Side-chain changes in a minibinder against a DUF4279 protein

The target is a DUF4279 domain-containing protein from unclassified Candidatus Rokubacteria, possibly a single domain of it. Its site combines a face of strands, bearing both hydrophobic and charged side chains, with a long loop and the C-terminal segment.

Target sequence: MERYTLDLLIDHPDMSPDTITRRLGLAPQYSWARGEPRRTPAGTRLGGVRRETMWRHVIRKKGRRNFFGGLREFVTRLRRKRDFLAQLTSGGGRVTLIVNLPGDVNMGDVLEPQTLRLLSELGMELGVEVFPKMR

Starting binder, 71 residues: MTKEEVEKKIDRLMEIFKDNPEAQKALKLLKKGKDPLEAFAILVDIMFKRRLFGPAYDDLEIIEKYFKKNQ

Backbone model:
Amino acid sequence: MERYTLDLLIDHPDMSPDTITRRLGLAPQYSWARGEPRRTPAGTRLGGVRRETMWRHVIRKKGRRNFFGGLREFVTRLRRKRDFLAQLTSGGGRVTLIVNLPGDVNMGDVLEPQTLRLLSELGMELGVEVFPKMR
Amino acid sequence: MTKEEVEKKIDRLMEIFKDNPEAQKALKLLKKGKDPLEAFAILVDIMFKRRLFGPAYDDLEIIEKYFKKNQ
């Protein structure tokens, strides 16, 4: 069965990642606040500090090739958070939804106009990444 | 995790970053087992600038854990 993931990626010049977690009701896989020490993925200090807040929530999908349908389901649920997402972008933040696709199988789908309108309404960027040989 | 599995992950990152010479140099250092902290610092910066870091960042975490366990 083929899999894909959706990443909700948010960066912001100074908003706390805890605020993002609480207001969205979504647990991040990775987050840091502006001013925290820089670290490797496994936690080793690198020197310097994070220059902005970053927050990443991951949704893993199984057995679905309809990845824009899965994206639409998620974006539809985020409509209830419209005012917060507007606060994020007006404050200098960026909100990106990324579809990560396996690079070793045929993966295709059609992005419908209503899904495009939802993304635009919420101020969300759309990214697509084909990741070689996902397992 | 075996050395072979780690090398496959490094090779995948080399494909992802094939057009980035700094990333290639850092990944080659990791393959040789030389100066891994410097290599991770370079790769983290490259991945952050790209903003499309997801599975690649997850793979980098796995590679780092391997080097910590085998230090």

Binder helices 3 and 4 meet the target's long loop around R38 to L46, the loop between them lies on the strands, and helix 1 rests against target F131 and P132. All structures and binding effects here come from computation rather than measurement. Each variant is built from and compared with the current lead, initially the starting binder.

Predicted binding of R50N/G54M/Y57A is greatly impaired. Binder position 50 loses its salt bridge to target E129, which the new methionine only grazes, while alanine at 57 still touches target Y30 but no longer reaches P41. Lost charge pairing and lost packing may both contribute.

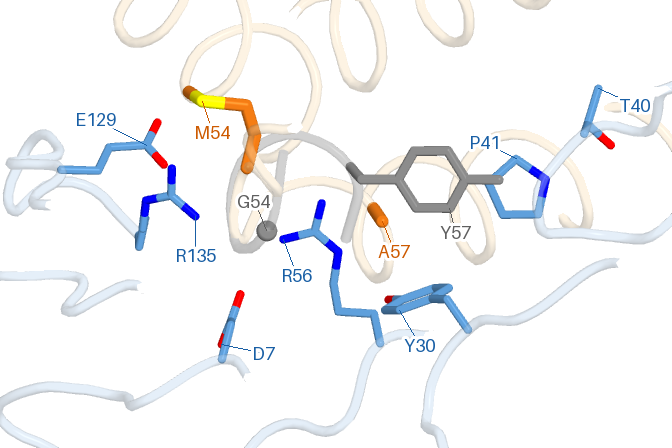
Y57A and G54M near target D7, Y30, P41, R56 and E129, with old side chains gray, new ones orange and target residues blue. Here and below, any dashes link polar atoms that lie close in one sampled model; only those that persist from model to model count as bonds in the text.

For E61R, computed affinity is similar to that of the current lead, which stays. Arginine, like glutamate, hydrogen bonds to target Y30 and lies against P41 and A42. These partners are uncharged, which may explain why reversing the charge is tolerated.

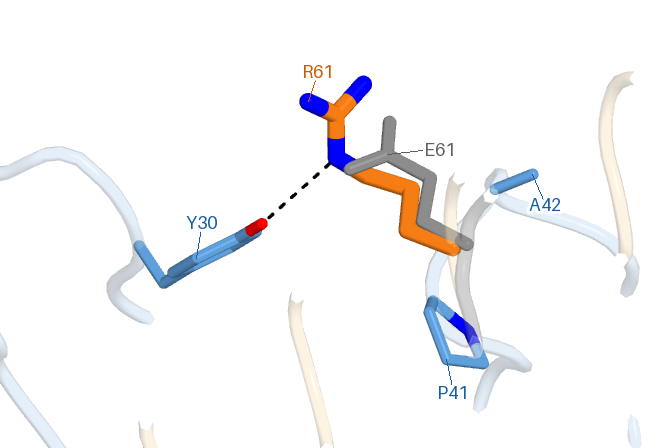
E61R beside target Y30, P41 and A42.

Once A41S is made, the binder is expected to grip the target more tightly, and this variant becomes the current lead. Serine in helix 3 keeps alanine's contact with target L46 and adds hydrogen bonding to R38, while binder F40 gains contact with target T40. A small polar side chain seems to suit this spot beside an arginine.

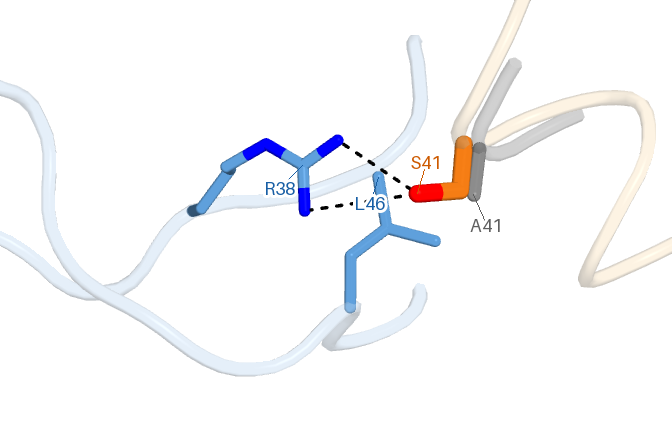
A41S beside target R38 and L46.

V6F/F48E has a neutral influence on modelled binding and is not kept. Neither residue at binder position 6 holds a lasting target contact. Position 48 trades packing against target W32 for salt bridges to target R38 and R50, a gain perhaps offset as binder L37 and F40 lose contact with the long loop.

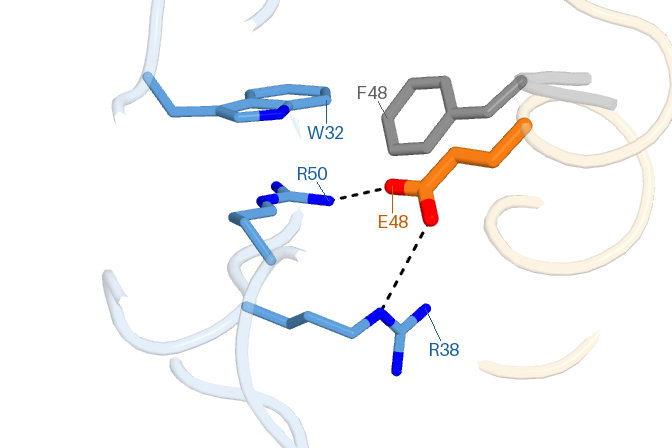
F48E among target W32, R38 and R50.

Modelled with the target, D59L seems no different as a binder and is set aside. The helix 4 aspartate touches target F131, whereas leucine finds no stable partner, suggesting that this contact matters little.

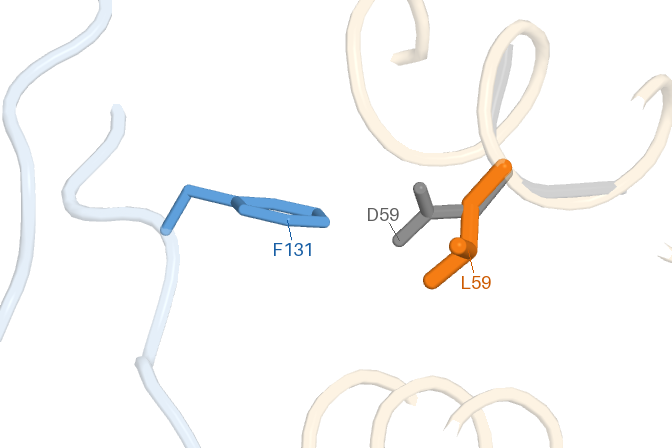
D59L near target F131.

Carrying S41V/F48V, the binder is predicted to be weaker than the current lead. Valine at 41 still touches target L46 but lacks a hydroxyl, and the hydrogen bonding to R38 disappears. Valine at 48 meets target W32 with a smaller side chain. Either change could account for the decline.

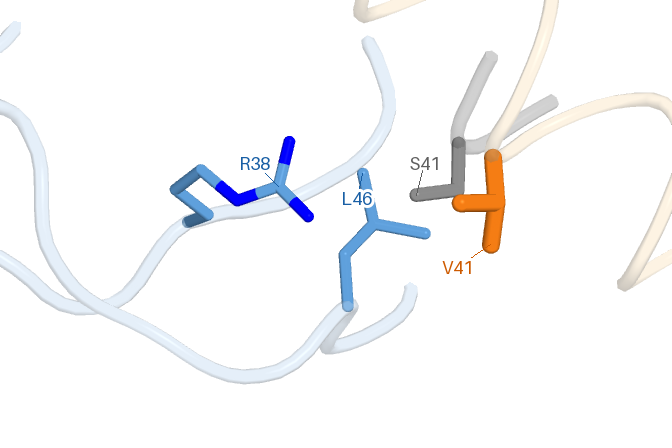
S41V beside target R38 and L46.

In predicted binding, L52M/F53W/E64R is severely impaired. In the current lead, binder L52 and F53 touch target I98 and L9, respectively, and binder E64 hydrogen bonds to target T40, T44 and the A42 backbone. The variant cannot be placed reliably on the target, so no new contacts explain the loss.

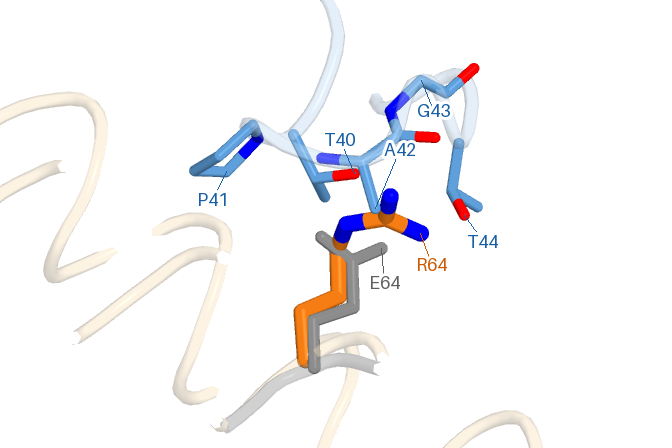
E64R, with the variant laid onto the earlier pose, beside target T40 through T44.

For D45S/R51E/A56L, computed affinity is far lower. Binder R51 loses its salt bridges to target D11 and E125 and its hydrogen bond to T96; glutamate, plausibly repelled by those acids, instead makes a backbone hydrogen bond to target R56. Serine at 45 replaces a salt bridge to target R38 with a hydrogen bond, and position 56 still only brushes target F131.

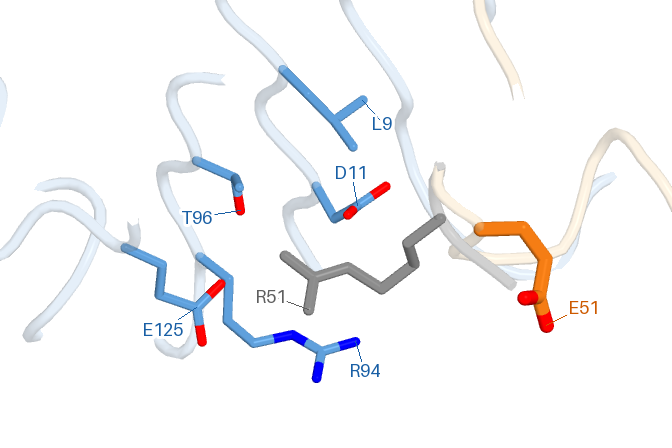
R51E among target L9, D11, R94, T96 and E125.

With D11N/L52M, the binder is expected to hold about as tightly as the current lead, which is retained. Binder position 11 gives up a marginal contact with target M134, and position 52 moves from target I98 to E129. Methionine can lie against that glutamate but cannot complement its charge.

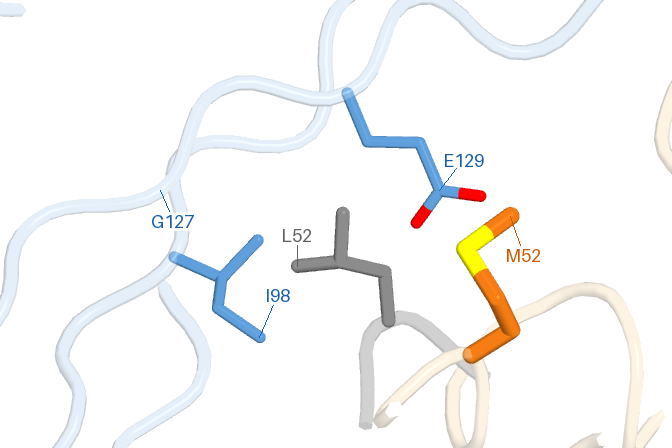
L52M near target I98, G127 and E129.

L37F/D58E disfavors binding in the model. Phenylalanine retains leucine's contacts with target T44 and L46. The longer acid at 58 keeps the salt bridge to target R56, adds one to R60 and shifts its hydrogen bond from Y30 to Q29. Losses elsewhere may outweigh this, including the backbone hydrogen bond between binder S41 and target R38 and packing against target I98.

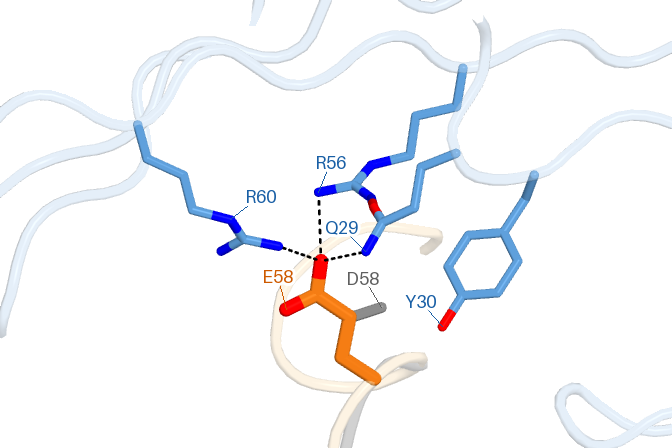
D58E among target Q29, Y30, R56 and R60.

The modelled I16Y/L37Q/A56W variant appears to be a much weaker binder. Tyrosine in helix 1 adds a hydrogen bond to target E129 and tryptophan settles against F131, but glutamine gives up leucine's packing on target T44 and L46. Crowding by the large rings near F131 is possible, though the contacts do not establish a cause.

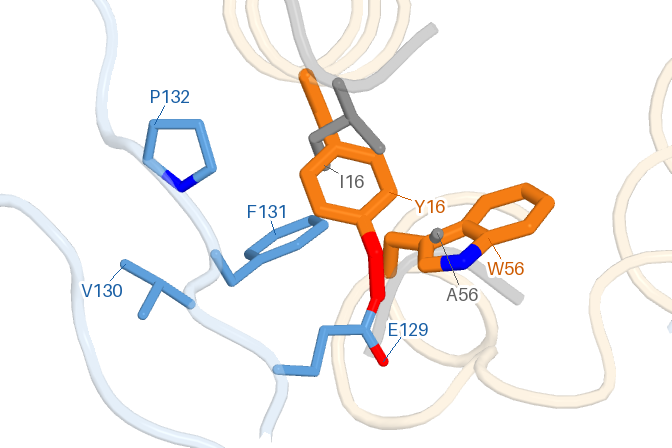
I16Y and A56W near target E129, F131 and P132.

Carrying F48Y/Y57M, the binder is predicted to be no different, and neither change is kept. Tyrosine at 48 preserves packing on target W32 and hydrogen bonds to target D11 and E52. Methionine at 57 keeps target P41 but loses Y30, so gains and losses may cancel.

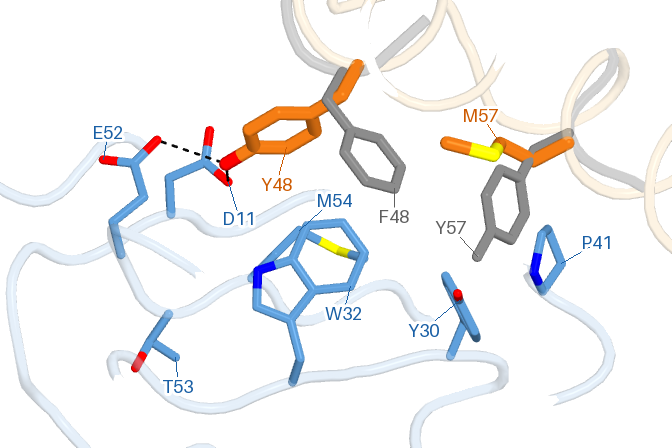
F48Y and Y57M with target D11, Y30, W32, P41, E52 and M54.

Predicted binding of R12P/F48E/L52K is improved, making it the current lead. Proline keeps contact with target F131, P132 and M134, without arginine's hydrogen bond to the P132 backbone. Glutamate at 48 again pairs with target R38 and R50, and lysine at 52 leaves target I98 for a salt bridge to E129. Because the earlier variant containing F48E is neutral, the benefit probably involves the other changes or their combination.

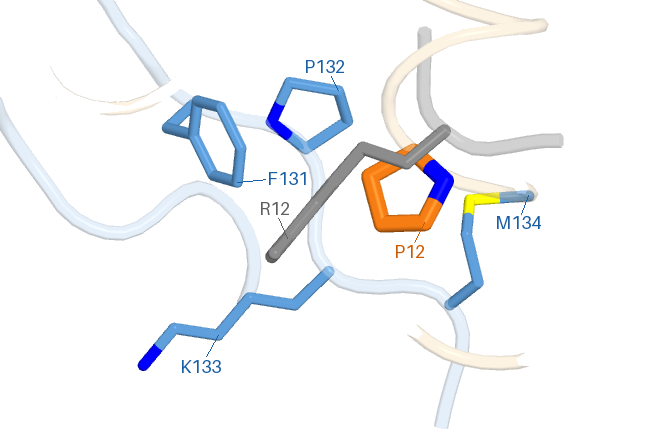
R12P beside target F131, P132 and M134.

For L37Y/D58E, computed affinity is higher, and both changes join the current lead. Binder L37 by now only skims target T44, and tyrosine restores packing on T44 and L46. Glutamate at 58 loses the hydrogen bond to target Y30 but bridges to R60 as well as R56. The contrast with L37F/D58E suggests that the tyrosine hydroxyl or the intervening changes matter.

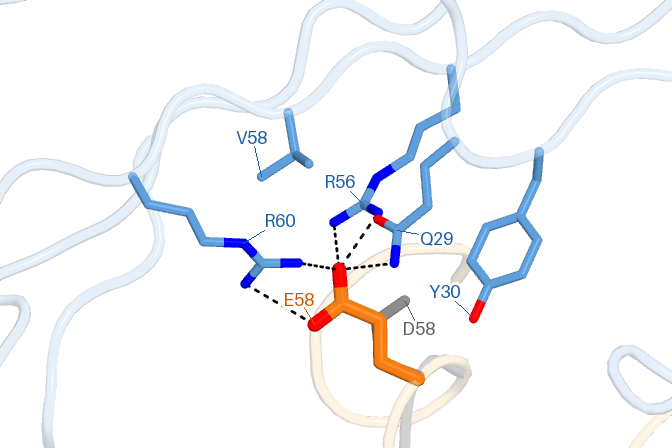
D58E with target Y30, R56 and R60.

F53Y/P55A disfavors predicted binding. Tyrosine reproduces phenylalanine's contacts with target L9, W32, M54 and R56, while alanine at the start of helix 4 keeps target F131 but loses N100. The cost may lie in losing proline's packing and rigidity, or in bringing a hydroxyl to a hydrophobic patch.

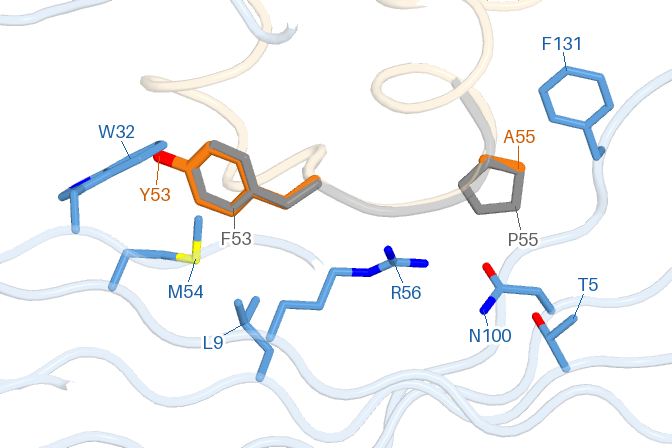
F53Y and P55A with target L9, W32, M54, R56, N100 and F131.

Once D11F/E64V is made, the binder is expected to grip far more loosely, and its position on the target is uncertain. Binder D11 is peripheral in the current lead, just reaching target M134, whereas binder E64 hydrogen bonds to target T40 and T44. Valine's side chain cannot do so, making E64V the likelier cause.

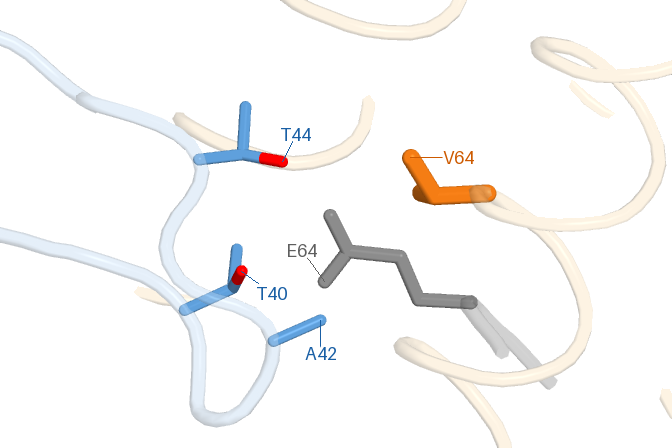
E64V near target T40, A42 and T44.

Modelled in the complex, E48F/R51V/K68R seems a far weaker binder, and it shifts on the target. Position 48 exchanges its salt bridges for packing on target W32. Valine at 51 touches target E129 instead of L9, D11, R94 and T96, and arginine at 68 keeps the hydrogen bond to target T44 but not to the A42 backbone. Earlier leads accommodate F48, so suspicion falls more on R51V.

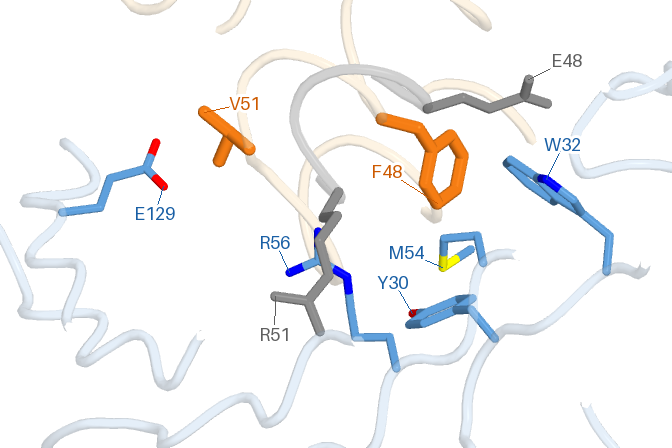
R51V and E48F, with the old binder laid onto the new pose, near target W32, M54, R56 and E129.

The best design carries R12P/L37Y/A41S/F48E/L52K/D58E. It is predicted to bind far better than the starting binder, with a confidently modelled interface.

Final sequence: MTKEEVEKKIDPLMEIFKDNPEAQKALKLLKKGKDPYEAFSILVDIMEKRRKFGPAYEDLEIIEKYFKKNQ

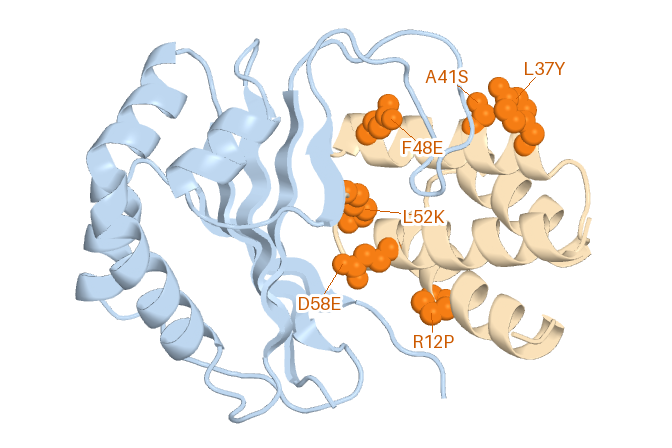
The final complex, with the target pale blue, the binder pale orange and side chains that differ from the start as orange spheres.

The predictions favor a binder that matches the target's charges locally: acids at binder positions 45 and 48 for target R38, the latter also reaching target R50, an acid at 58 for target R56 and R60, arginine at 51 for target D11, and lysine at 52 for target E129. Along the long loop, they favor tyrosine at binder position 37 for packing and binder E64 and K68 for hydrogen bonding. Serine at 41 is the only change shown to help alone, although its bonds to target R38 do not persist in the final model.

Hydrophobic contact comes from binder F53 on target L9, W32 and M54, binder Y57 on target Y30 and P41, and binder P12, I16 and P55 around target F131. The predictions argue against replacing binder R51 or E64, trimming P55 or Y57 to alanine, or adding bulk at 56, though each of these warnings rests on variants with several changes.